Client: The target is a CHRD domain-containing protein from Bacteroidota.

Target sequence: MHTQTADAKGQSRTYTAHLSGDEEVPAVPTNATGQAIFHLSKDGTSISYKLIVANIGSVRFGHLHLAPRGANGPVVVDLVGRTEPSPQGVIAEGVITSASLRGPLLGQPISALLAALEAGNIYTNVHSDEYPGGEIRGQVR

Starting nanobody, numbered sequentially: QLQLVESGGGLVQAGGSMRLSCAASRNIIGYLMGWHRQAPGKQRELVAKIFGFYTVFADSVKGRFTISRDNTKNTVYLQMNSLKVEDTAVYYCAAEDVDSEDEYWGQGTQVTVSS

Predicted starting complex, target first:
Amino acid sequence: MHTQTADAKGQSRTYTAHLSGDEEVPAVPTNATGQAIFHLSKDGTSISYKLIVANIGSVRFGHLHLAPRGANGPVVVDLVGRTEPSPQGVIAEGVITSASLRGPLLGQPISALLAALEAGNIYTNVHSDEYPGGEIRGQVR
Amino acid sequence: QLQLVESGGGLVQAGGSMRLSCAASRNIIGYLMGWHRQAPGKQRELVAKIFGFYTVFADSVKGRFTISRDNTKNTVYLQMNSLKVEDTAVYYCAAEDVDSEDEYWGQGTQVTVSS
Repeated sequence: MHTQTADAKGQSRTYTAHLSGDEEVPAVPTNATGQAIFHLSKDGTSISYKLIVANIGSVRFGHLHLAPRGANGPVVVDLVGRTEPSPQGVIAEGVITSASLRGPLLGQPISALLAALEAGNIYTNVHSDEYPGGEIRGQVR
Repeated sequence: QLQLVESGGGLVQAGGSMRLSCAASRNIIGYLMGWHRQAPGKQRELVAKIFGFYTVFADSVKGRFTISRDNTKNTVYLQMNSLKVEDTAVYYCAAEDVDSEDEYWGQGTQVTVSS
């Protein structure tokens, strides 16, 4: 009596991050805010995303990083590069696959990113000219 | 400046085991730590990385090597099992500051695997 087929069902899943200066380490005094929205594909092999900002003077980079709230960690995904000055609204849309992973997740499947995210160890960070280490940050949950 | 000192290298027969240590001059919590190696006439290549409980390995060493860290001793270890002649290289400890991405390197330790 053997199960010959694993029925792999990926259920689409939505994750969000609410980005503020208060979540930076150390905290950043800024009126800038942001939101990131992530959708897991049905087959579990990719994550689509949208990154949204308001009241920010510049964007150098937007990243996913590996660390729990209150600690800084290495980049694991690049979300967006330098934008036009004073961007408002959606600054990036894209798809994350296993090929997108770097740092300590290099060469891992998307399921490794999801496991880290479910453990509270993934944050979105937006870096600006004024705050090169990050101006707004939020854990993905 | 972070300083890194490797130890534990030497001569070992194929099929044998060896543990390398990398002692850091200060705590390593904010660093992505790793091991690289360079065989004669070849480019330096990644062997393994560790940050917290997360690890990555080169395909050529998966299942044979493990990486660990002891934050109280500021030390990273590379346990190398089932060694092959092809593993012969100078092994370098490396650290990347997660805030600045500045890189720090040790001077290396020779590992020689004889058949």

Consultant: All the structures and binding outcomes here are computed predictions, not measurements.

Client: Would L to F at position 32, in the nanobody's CDR1, help or hurt the interaction with the target?

Consultant: Hurt, by prediction. L32 rests against target G103 and P104, and with phenylalanine no reliable bound arrangement emerges. The ring may fit this loop poorly.

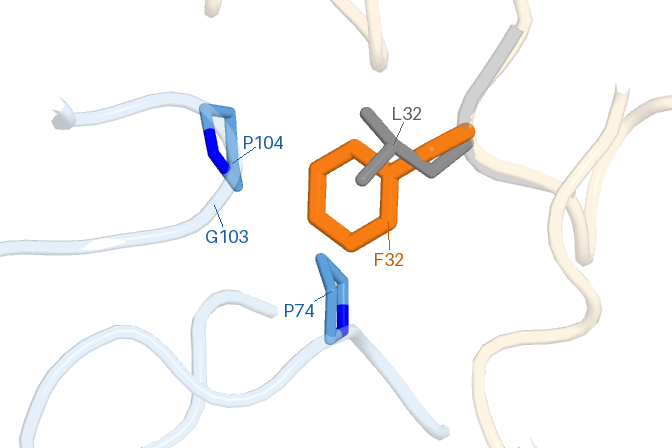
L to F at position 32, overlaid on the earlier pose, with the old side chain gray, the new one orange and target P74, G103 and P104 blue. These views use one predicted model apiece and draw its polar contacts as dashes; some don't hold up in repeat predictions, and the text doesn't count them.

Client: Is L to D at position 32 likely to strengthen binding?

Consultant: No, it is predicted to weaken it. The candidate has no convincing placement, perhaps because burying a charge against target G103 and P104 is costly.

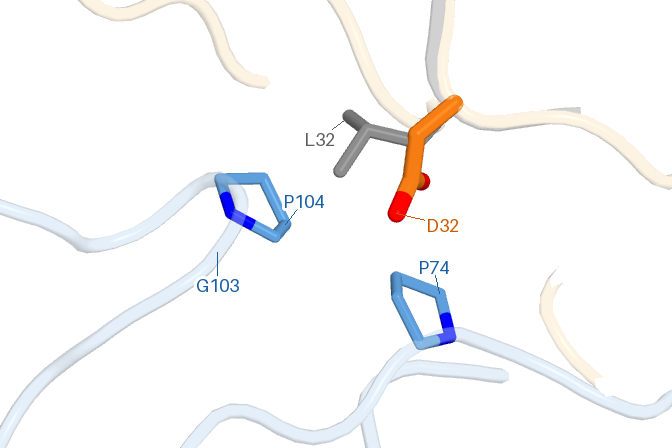
L to D at position 32, overlaid on the earlier pose, near target P74, G103 and P104.

Client: V to L at position 56, in CDR2: keep or toss, binding-wise?

Consultant: Toss; predicted binding worsens. V56 touches target L106, whereas leucine leaves the docking uncertain. Both are hydrophobic, so length or shape probably matters.

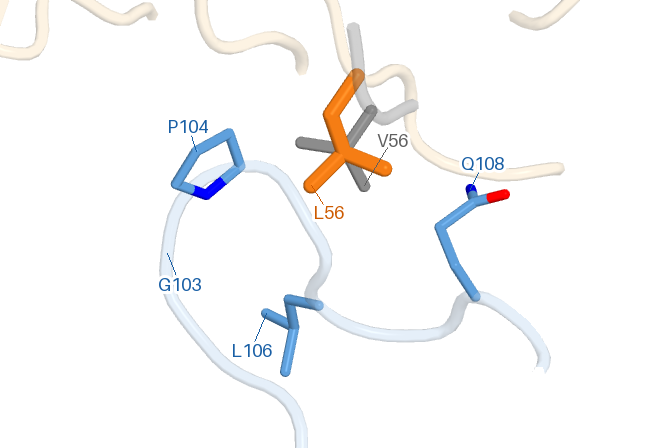
V to L at position 56, with target G103, P104, L106 and Q108.

Client: True or false: V to Y at position 98, in CDR3, makes the nanobody a weaker binder.

Consultant: True, it is modelled as weaker. V98 lies against target G73 and P74, where a large ring may lack room. The tyrosine's own contacts cannot be reliably assigned.

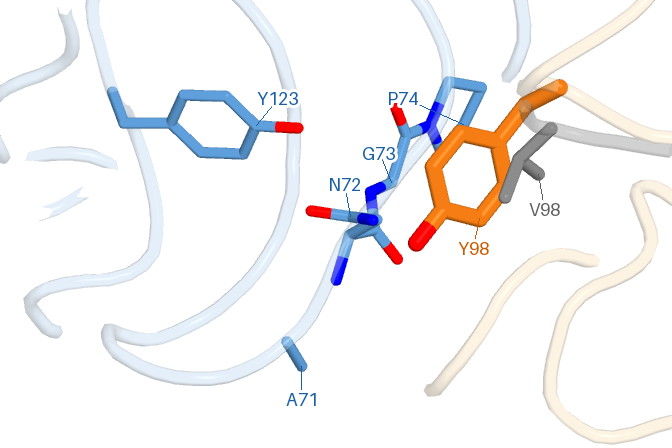
V to Y at position 98, overlaid on the earlier pose, near target N72, G73 and P74.

Client: Would Y to F at position 54, in CDR2, help or hurt?

Consultant: Hurt, the prediction says. Y54 contacts target L66 and A116 and hydrogen-bonds to target N121. Without the hydroxyl the complex is uncertain, though that does not prove this particular bond matters.

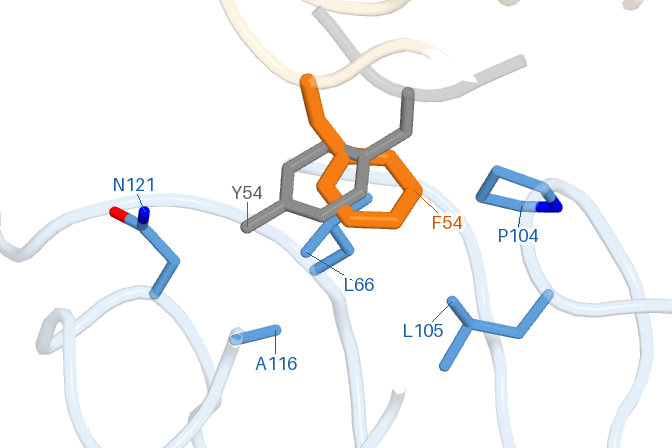
Y to F at position 54, with target L66, A116 and N121.

Client: Is L to I at position 32 likely to strengthen binding?

Consultant: No, expect weaker binding, with no clear docking. Even an isomer fails to replace L32 against target G103 and P104, suggesting that leucine's shape counts. The starting nanobody remains the best design so far.

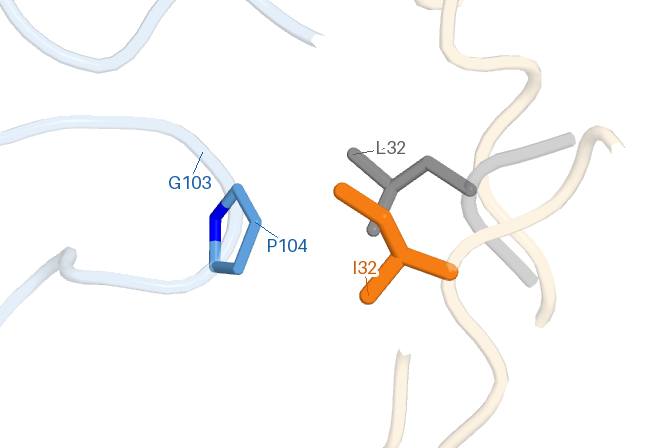
L to I at position 32, with target G103 and P104.

Client: F to W at position 51, in CDR2: keep or toss?

Consultant: Keep; predicted binding improves greatly. W51 retains phenylalanine's contacts with target G73, P74 and P104 and also reaches L66, on a target strand. The larger ring plausibly fills the space between the loops better. Meanwhile, binder Y54 gains target L105 but loses A116 and the N121 hydrogen bond. This becomes the best design so far.

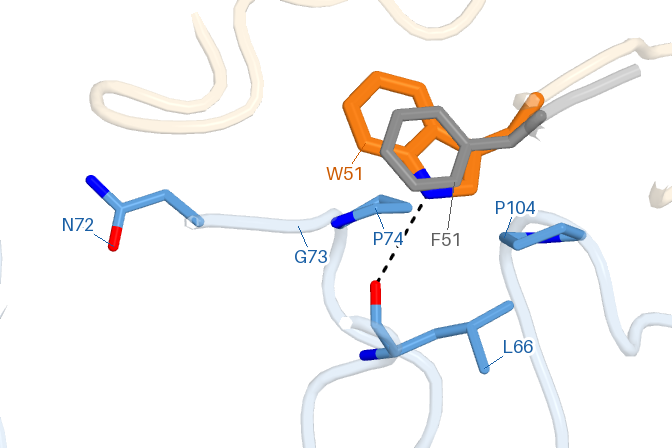
F to W at position 51, with target L66, G73, P74 and P104.

Client: True or false: adding S to Y at position 100, in CDR3, weakens binding.

Consultant: False; computed binding barely shifts. S100 has no consistent partner, while tyrosine meets target P132 and G133. Binder E101 also picks up target H63 but nears the similarly charged target D78, which may offset the gains. Serine stays.

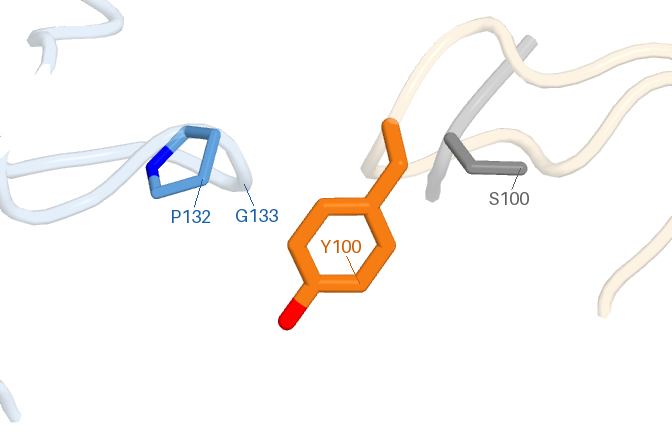
S to Y at position 100, with target P132 and G133.

Client: Would W to L at position 51 help or hurt?

Consultant: Hurt, and badly, in the prediction. No credible complex emerges. Leucine is presumably too small to span target L66, G73, P74 and P104 as tryptophan does.

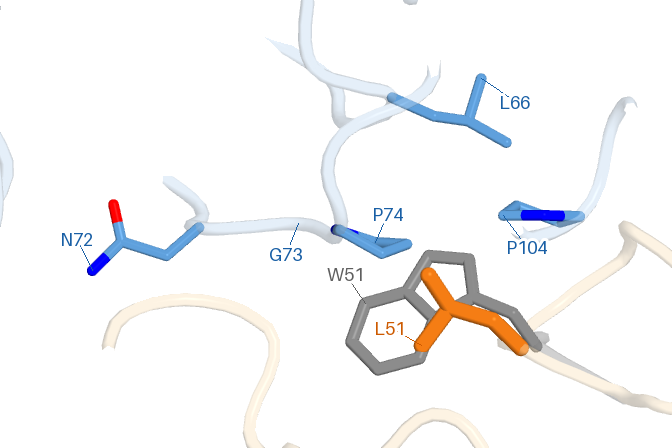
W to L at position 51, overlaid on the earlier pose, near target L66, G73, P74 and P104.

Client: Is V to S at position 98 likely to strengthen binding?

Consultant: No, predicted binding is far weaker. Valine now covers target N72, G73 and P74, and the serine candidate cannot be placed reliably. A small polar group probably sacrifices that nonpolar packing.

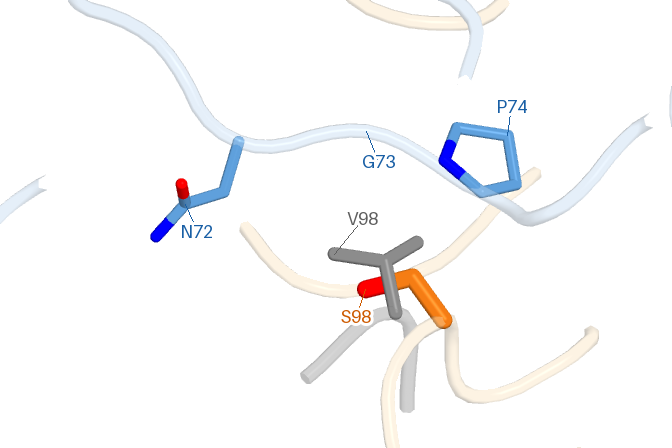
V to S at position 98, with target N72, G73 and P74.

Client: D to I at position 99, in CDR3: keep or toss?

Consultant: Keep; modelled binding improves. D99 hydrogen-bonds to target N72, and isoleucine leans against that residue instead. Packing may be worth more here than a bond that requires stripping water from a charge. I99 joins W51 in the best design so far.

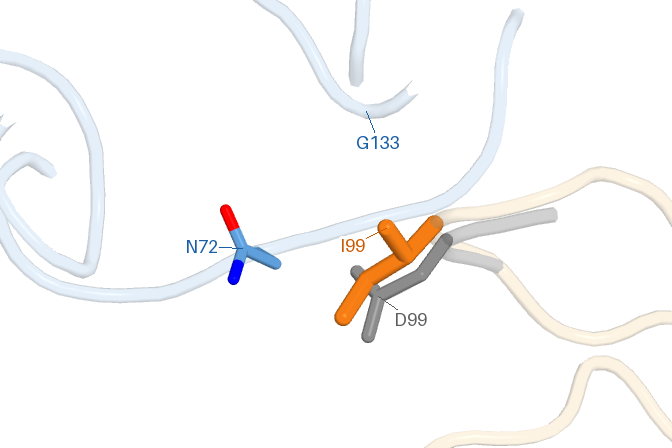
D to I at position 99, with target N72 and G133.

Client: True or false: on this design, Y to F at position 54 weakens binding.

Consultant: True, it is predicted to be much weaker, with no dependable docking. Y54 here touches target L66, P104 and L105 without the N121 bond, so the contacts do not explain why the hydroxyl matters.

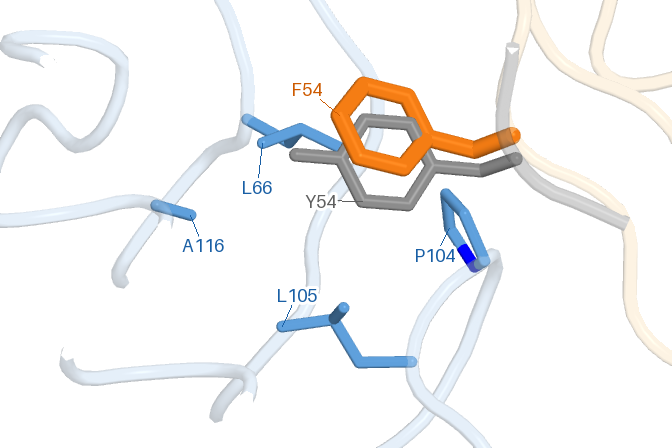
Y to F at position 54, with target L66, P104, L105 and A116.

Client: Would V to L at position 98 help or hurt?

Consultant: Hurt, by a large computed margin, and the bound arrangement becomes unclear. Leucine is still hydrophobic, but may be too long for valine's place against target N72, G73 and P74.

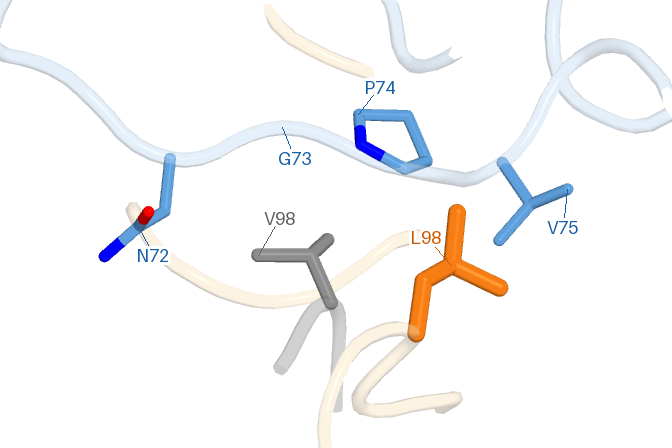
V to L at position 98, overlaid on the earlier pose, near target N72, G73 and P74.

Client: Is E to L at position 101, in CDR3, likely to strengthen binding?

Consultant: Yes, the predicted gain is large. E101 touches target V75 and forms a salt bridge with target R102. Leucine instead settles against H127 on a target strand, while binder W51 loses target L66. Nonpolar packing apparently outweighs the charge pair. With L101 added, this is the best design so far.

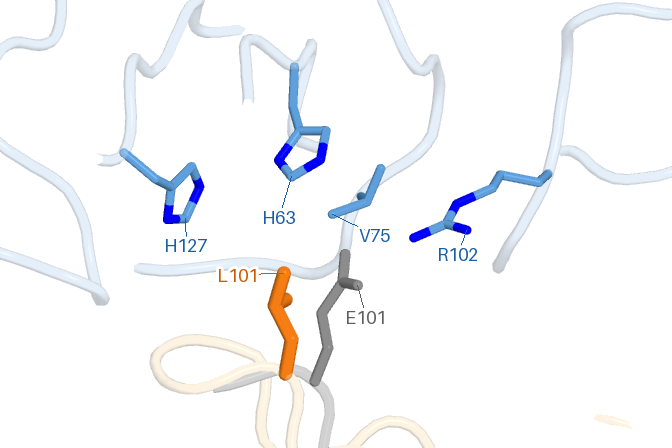
E to L at position 101, with target H63, V75, R102 and H127.

Client: True or false: with L101 present, V to Y at position 98 weakens binding.

Consultant: True, expected binding falls sharply. Valine's contacts with target N72, G73 and P74 give way to an uncertain complex. Smaller and larger replacements both fare worse, which suggests a close fit.

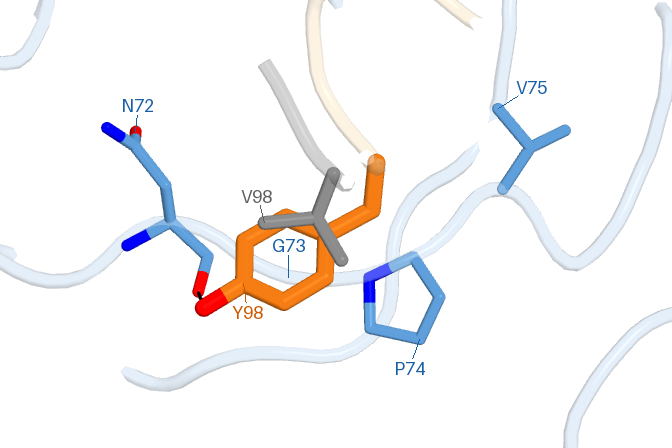
V to Y at position 98, with target N72, G73, P74 and V75.

Client: L to I at position 101: keep or toss?

Consultant: Either. Predicted binding is about the same. Isoleucine trades target H127 for F61 and H63, and binder E96 gains a salt bridge with target R102. The two arrangements seem comparable, and the mutation is not carried forward.

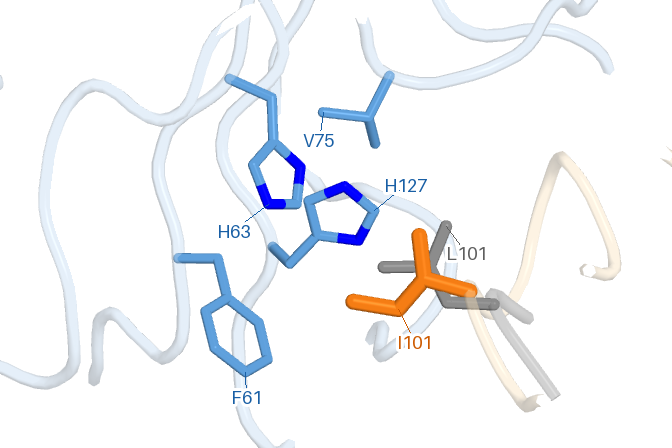
L to I at position 101, with target F61, H63, V75 and H127.

Client: Which candidate is best overall?

Consultant: The one combining F to W at position 51, D to I at position 99 and E to L at position 101. It is predicted to bind far better than the start, with a confidently modelled interface.

Its sequence: QLQLVESGGGLVQAGGSMRLSCAASRNIIGYLMGWHRQAPGKQRELVAKIWGFYTVFADSVKGRFTISRDNTKNTVYLQMNSLKVEDTAVYYCAAEDVISLDEYWGQGTQVTVSS

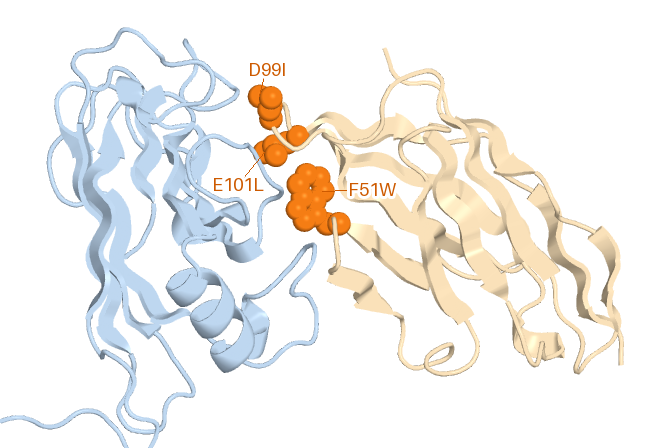
The whole final complex, with the target pale blue, the binder pale orange and side chains differing from the start as orange spheres.

Client: What does this target want from a binder?

Consultant: The predictions favor well-fitted nonpolar and aromatic side chains on the target loops around P74 and P104. Binder L32 and W51 each touch both prolines, with leucine preferred at 32 and the large ring at 51. Y54 lies against target L66, P104 and L105, and compact V56 against target P104 and L106.

In CDR3, they favor valine at 98 against target N72, G73 and P74, isoleucine at 99 beside target N72, and leucine or isoleucine at 101, reaching the target's strand histidines.

They argue against acidic residues at 32, 99 and 101, reshaping L32, shrinking W51, removing the Y54 hydroxyl, lengthening V56 and resizing V98. Extra contacts alone, as with tyrosine at 100, need not improve predicted binding.